# Designing a minibinder against a DNA methyltransferase

The target was an adenine-specific, site-specific DNA methyltransferase from Flavobacteriales, possibly a single domain of it.

Target sequence: MSADEIANKLWNLCNVLRDDGVTYHQYLNELTYILFLKLSEVKDFENHIPEEYRWRGFVEEHDNNEAFERYKKFLVSISGVTSSPSIKEIYNNASTSLRKPVNFNTLVQSIEKLDWYEENDRDVMGDIYESY

Starting binder: KKEELEFAFADMFKKMKEVLQEVKEYEEEDRKNGGGNSDSDSKIMEKYIKKFLRYFKEFLKEFFKIERKEK

Structure prediction before any mutation:
């Protein structure tokens, strides 16, 4: 999936959330938090994240209220417990602007469904599979 | 090698925060004018989202250059 296709899908999600009272600033900020969780899984960076807050756990949690409460706890606590300076900076004073647990789950599942391995046009993610 | 990941993440956040600041300033101006409403704002938001994701794509190129096979 190309970077342009990813952008289009995320844009569609933003239109839905805007009607739910989330500003553009809040939406983009939320995307940053959630994308980083996925990227931490991709590069095996999750050693700096307590096991209970790792990406796979959010993907596999089908109770939206449980997942959203866990996410809120993650945002509040991670800066105080991580040994990673970048994680501390990213989540410093973090809080969620989302109000509905279903909207958080939609973002998580939509990001997981994206193909982070571009097949053709341009490498979005370089190559874990070494397609060269 | 973990430090290269730290730099890549920090750079991504800095660039995305720059776009976030631009969006925040635009939303502040629009509010002062009584709201340009969704039609014009949708085009400008699309531009900012594309800029945000372009920076994310640039980050990904650097991110995957950092070797996965750390020993």
């Amino acid at each position: 999936m190309s970077a342009d296709e990813i952008a289009n899908k995320l844009w569609n999600l933003c239109n839905v959330l805007r009607d739910d009272g989330v500003t553009y600033h809040q939406y983009l900020n939320e995307l940053t938090y959630i994308l980083f969780l996925k990227l931490s899984e991709v590069k095996d960076f999750e050693n700096h994240i307590p096991e209970e807050y790792r990406w796979r756990g959010f993907v596999e949690e089908h109770d939206n209220n449980e997942a959203f409460e866990r996410y809120k706890k993650f945002l509040v606590s991670i800066s105080g417990v991580t040994s990673s300076p970048s994680i501390k900076e990213i989540y410093n004073n973090a809080s969620t602007s989302l109000r509905k647990p279903v909207n958080f789950n939609t973002l998580v599942q939509s990001i997981e469904k994206l193909d982070w391995y571009e097949e053709n046009d341009r490498d979005v993610m370089g190559d874990i599979y070494e397609s060269y | 090698k973990k430090e290269e990941l730290e730099f890549a993440f920090a750079d991504m956040f800095k660039k995305m925060k720059e776009v976030l600041q631009e969006v925040k300033e635009y939303e502040e101006e629009d509010r002062k004018n009584g709201g340009g409403n969704s039609d014009s704002d949708s085009k400008i938001m699309e531009k900012y989202i594309k800029k945000f994701l372009r920076y994310f794509k640039e980050f990904l190129k650097e991110f995957f250059k950092i070797e996965r096979k750390e020993k």

All structures and outcomes here come from computed predictions rather than measurements.

## S42Q/I49L

Introduced into the starting binder, S42Q/I49L had no appreciable effect on predicted binding. Leucine, an isomer of isoleucine, kept its contacts with target W11 and C14, while position 42 only grazed the target with either side chain. The starting design remained the parent, a role that passed only to a mutant that improved on it.

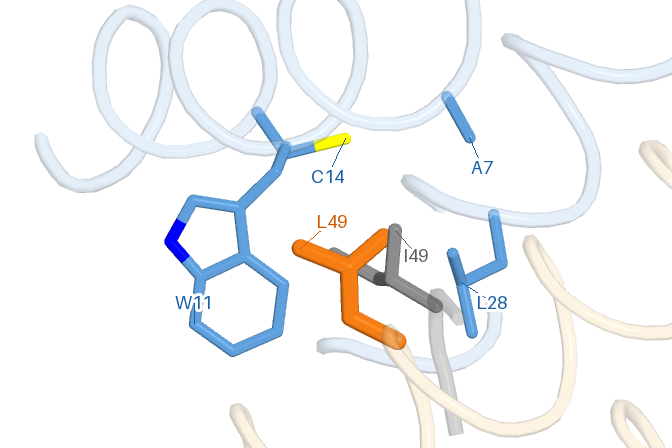
I49L beside target W11 and C14, with the old side chain gray, the new one orange and target residues blue. Only one of the repeated predictions is pictured each time, with dashes for its possible hydrogen bonds; some don't hold up in repeat predictions, and the text doesn't count them.

## E27W/F63D

E27W/F63D was predicted to reduce affinity greatly. E27 had hydrogen-bonded to the backbone of target Y24, and F63 had rested against target L39, V42 and K43. The mutant could not be placed reliably, so its contacts are unknown, although a charge on that largely nonpolar patch could be costly.

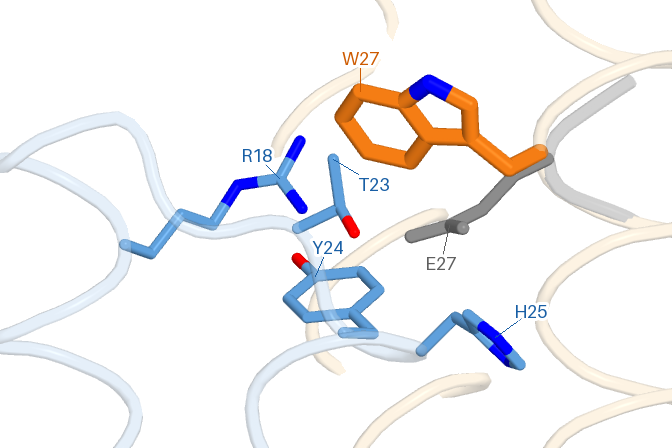
E27W, laid onto the parent's pose, near target T23, Y24 and H25.

## F9M/F13V/M45F

With F9M/F13V/M45F in place, modelled binding was weaker than the parent's. M9 retained target F36 and F45 but traded L39 for S86, V13 still reached target E89 and I90, and position 45 stayed on target Y24. Smaller side chains at 9 and 13 may have filled this surface less well.

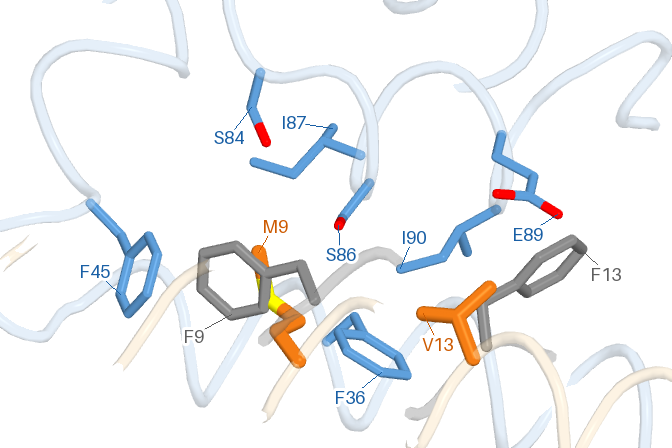
F9M and F13V among target F36, F45, E89 and I90.

## K2Y/E27H

The binder bearing K2Y/E27H performed like the parent in the predictions. Y2 leaned on target F45, which lysine had only brushed. H27 lay against target H25 but lacked the hydrogen bond to Y24, so a gain and a loss may have cancelled.

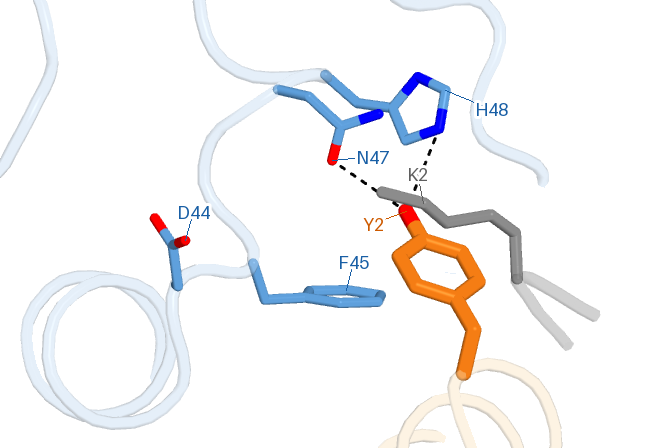
K2Y near target D44, F45 and H48.

## F13L/M45F/F52L

Once F13L/M45F/F52L was made, the predicted interaction was undermined. The binder shifted, L13 lost target E89, and L52 kept target L28 but lost L31. The new ring at 45 added target W11, which apparently did not make up for removing rings elsewhere.

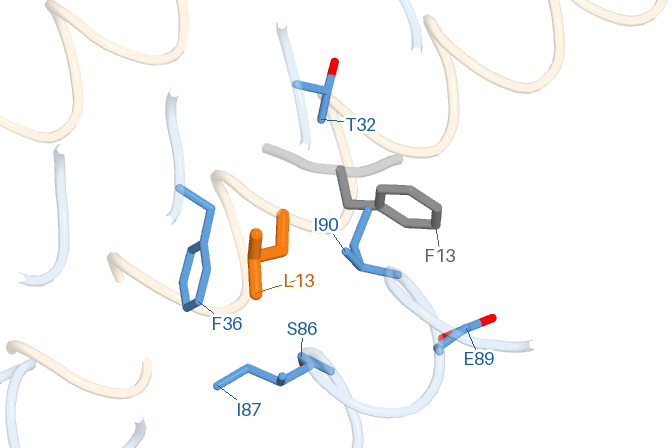
F13L among target F36, S86, E89 and I90.

## E6M/F9I/M12E

E6M/F9I/M12E impaired predicted binding. Methionine could not reproduce the hydrogen bonds from E6 to target S84 and S86. In a shifted pose, I9 lost target L39, and E12 found no stable partner where methionine had skimmed target F36 and L39. Any of these changes could have contributed.

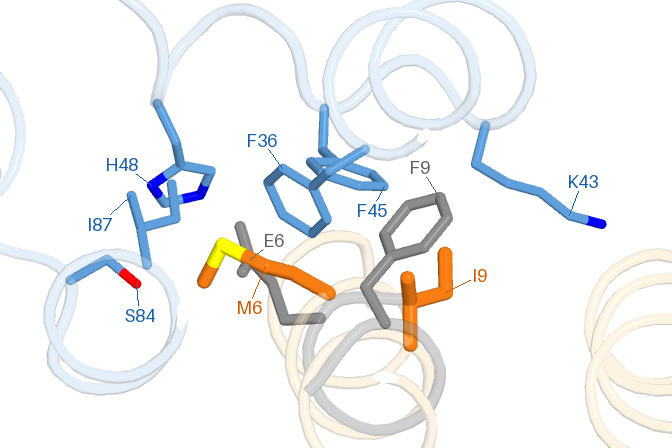
E6M and F9I near target F36, F45 and S84, with the old binder laid onto the new pose.

## L20I/E67L

Compared with the parent, L20I/E67L was predicted to enhance affinity. I20 kept target L28 and N29, while L67 settled on target V124, replacing a glutamate that had scarcely reached the target. The pose shifted, bringing binder V23 onto target L28 and binder I49 onto target L10. The new hydrophobic contacts plausibly helped, although neither mutation was tested alone. This mutant became the parent.

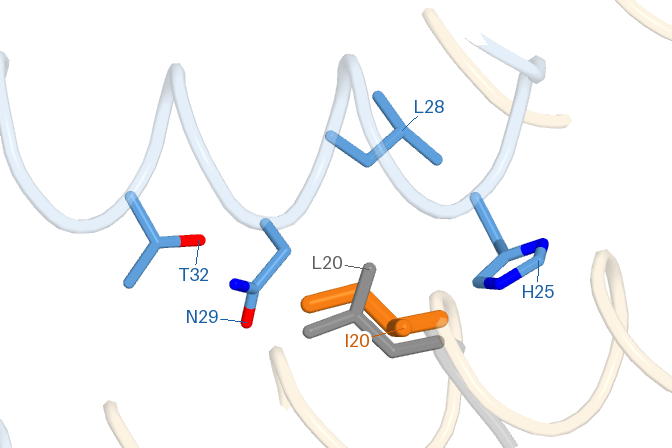
L20I beside target L28 and N29.

## E27M/F59V

With E27M/F59V in place, computed binding was far weaker. In the new parent, E27 had hydrogen-bonded to the backbone of target Y24 and H25 and to the H25 side chain, whereas methionine only skimmed them. V59 fell short of target L39. Since a mutant carrying E27H had been tolerated earlier, losing the glutamate may not explain the whole drop.

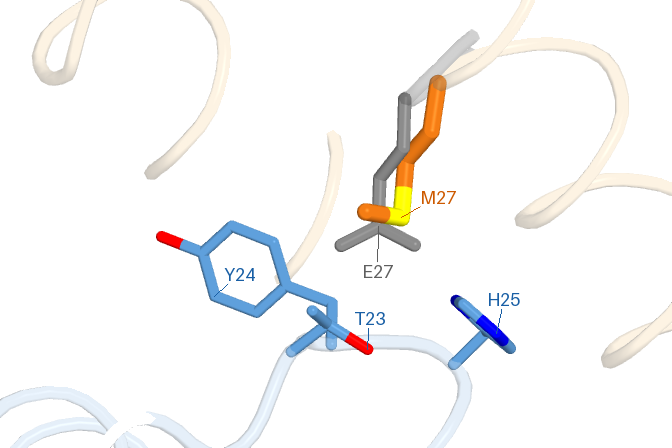
E27M beside target T23, Y24 and H25.

## M12F/V23L

The binder bearing M12F/V23L underperformed the parent in the predictions. Both larger residues kept their partners, target F36 for position 12 and target Y24, H25 and L28 for position 23. Elsewhere, target T32 and L10 lost contacts with binder M16 and I49, so the added bulk may have disturbed the fit.

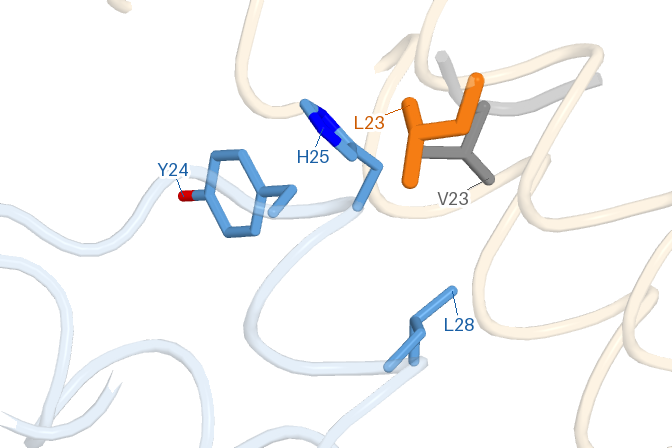
V23L against target Y24, H25 and L28.

## M16H/I20L/S42D

Once M16H/I20L/S42D was made, the modelled interaction weakened. H16 gained a hydrogen bond to target T32, and D42 a salt bridge to target R18. However, L20 lost target N29, and binder V23 came away from target Y24, H25 and L28. The new polar bonds seemingly did not repay the lost packing.

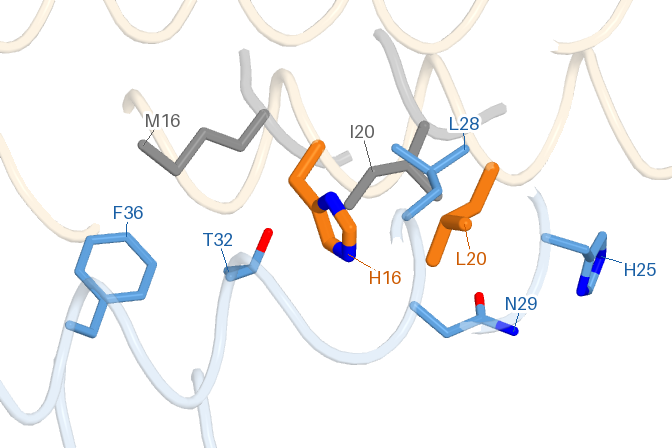
M16H and I20L near target L28, N29 and T32.

## I20V/K50I/L53Y

I20V/K50I/L53Y left predicted binding essentially unchanged. Valine, β-branched like isoleucine, held target L28 and N29. I50 gave up a salt bridge to target D4, while Y53 kept target A3, I6 and W116 and exchanged A7 for L10, suggesting room for a ring there.

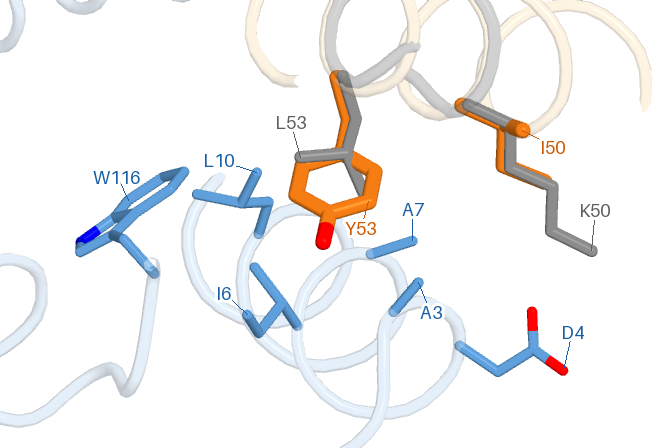
L53Y and K50I among target A3, D4, A7, L10 and W116.

## K1S/E6N/S42M

K1S/E6N/S42M was predicted to preserve affinity. S1 lost the salt bridge to target D44, N6 still hydrogen-bonded to target S86 though no longer to S84, and M42 lay against target W11 as serine had. The terminal salt bridge therefore seemed dispensable.

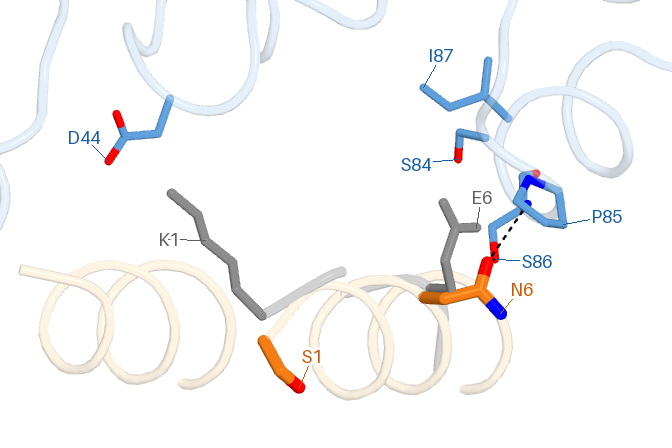
E6N and K1S with target D44, S84 and S86.

## E6D/I49L

With E6D/I49L in place, computed binding was about the same as the parent's. Aspartate, though shorter, maintained hydrogen bonds to target S84 and S86, and L49 kept target A7, L10 and W11. Each substitution conserved the chemistry of its site.

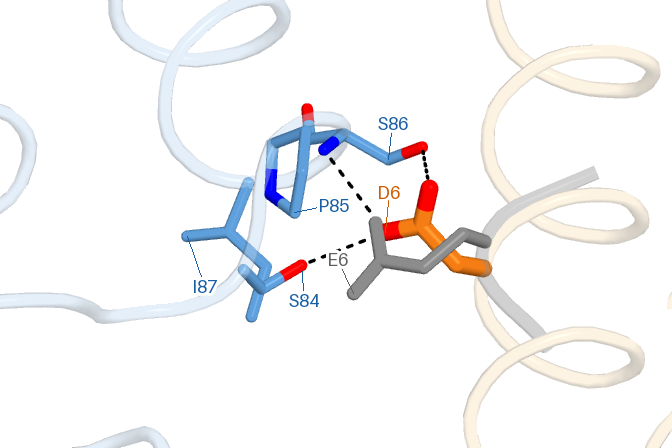
E6D beside target S84, P85 and S86.

## F9V/F59L

The binder bearing F9V/F59L fell far below the parent in the predictions. F9 had spanned target F36, F45, S86 and I87, but valine reached only F45. L59 still touched target L39. The contacts pointed to position 9, although F59 had also been replaced in an earlier large drop, so both rings may matter.

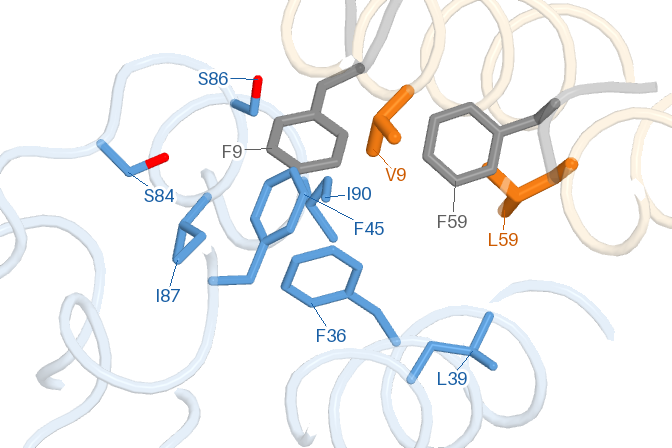
F9V and F59L near target F36, L39 and F45.

## F56V/L67F

Once F56V/L67F was made, the predicted interaction was preserved. V56 still met target L35 and W116, and F67 moved from target V124 to V42 and I128. Binder F52 lost target L28, T32 and L35, perhaps offset by binder F63 and F64 reaching target I128.

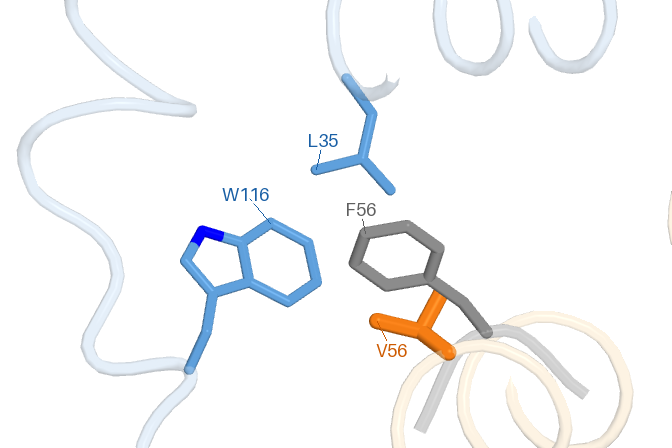
F56V beside target L35 and W116.

## E6N/F13G/L67V

E6N/F13G/L67V impaired modelled binding. N6 hydrogen-bonded to target S84 and S86, and V67 stayed on target V124. Glycine, however, removed the ring that had covered target T32, E89 and I90, and it also tends to destabilize helices. With E6N tolerated in an earlier mutant, F13G was the likeliest cause.

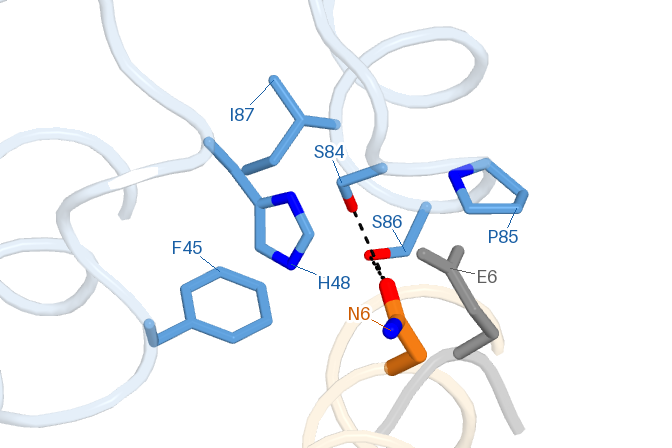
E6N near target F45, S84 and S86.

## K1S/S42Q/I49L

Compared with the parent, K1S/S42Q/I49L was predicted to enhance affinity. S1 shed the salt bridge to target D44, Q42 only brushed target W11 and Y24, and L49 kept target A7, L10 and W11. Binder E6 gained a backbone hydrogen bond to target S86, and binder K57 bonded to the backbone of target M1. These changes did not clearly explain the gain, since each mutation had appeared in a neutral mutant. All three were carried forward into a new parent.

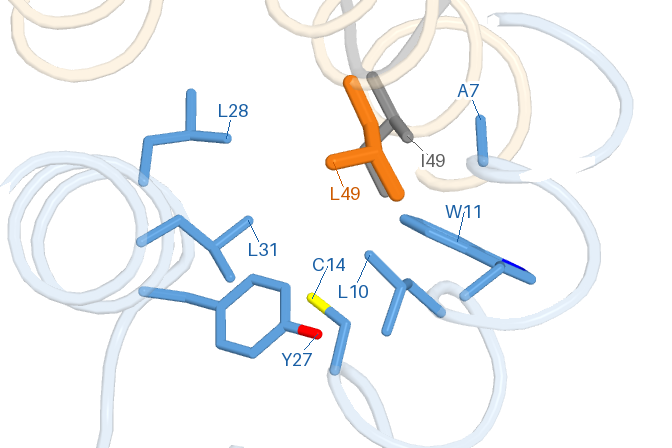
I49L among target A7, L10 and W11.

## K2V/M16F/F56L

With K2V/M16F/F56L in place, predicted binding matched the parent's. V2 grazed the target around F45, and F16 packed against target T32 and L35, where methionine had only brushed T32. L56 retained target L35 and W116, again suggesting that this position needed no ring.

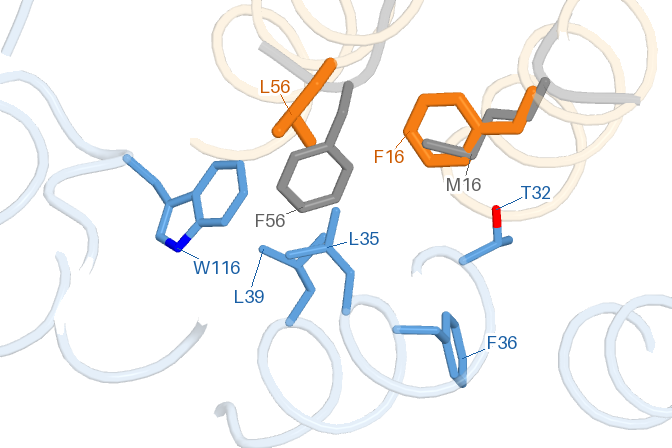
F56L and M16F near target T32, L35 and W116.

## The final design

The best design overall carried K1S/L20I/S42Q/I49L/E67L. It had a confidently modelled interface and was predicted to bind far better than the starting binder.

Final binder: SKEELEFAFADMFKKMKEVIQEVKEYEEEDRKNGGGNSDSDQKIMEKYLKKFLRYFKEFLKEFFKILRKEK

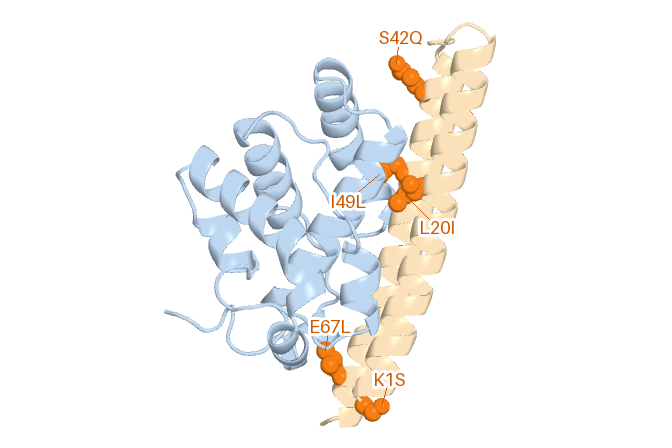
The final complex, with the target pale blue, the binder pale orange and side chains that differ from the start as orange spheres.

## What this target wants

The predictions favored two binder helices laid across a broad, largely hydrophobic surface. They favored phenylalanine at binder position 9, against target F36 and F45, at 13, against target T32, E89 and I90, and at 59, against target L39. Every mutant replacing one of these fared worse, although each carried other mutations too. Thinner evidence supported keeping binder F52 on target L28 and L31, and binder F63 near target V42.

Elsewhere, hydrophobic character seemed to matter more than exact identity. Binder position 20 suited isoleucine or valine against target L28 and N29, and 49 took leucine or isoleucine beside target W11. Positions 53 and 56, near target W116, accepted both aliphatic and aromatic residues, as did 67 near the end of the second helix.

Among polar contacts, the models favored a hydrogen-bonding side chain at binder position 6 for target S84 and S86, and glutamate, or possibly histidine, at 27 beside target Y24 and H25. Salt bridges from binder positions 1 and 50 appeared expendable. The predictions argued against shrinking the key phenylalanines and, more tentatively, against enlarging 12 and 23 together, placing phenylalanine at 45, introducing charge at 12 or 63, or trading snug packing for new polar bonds.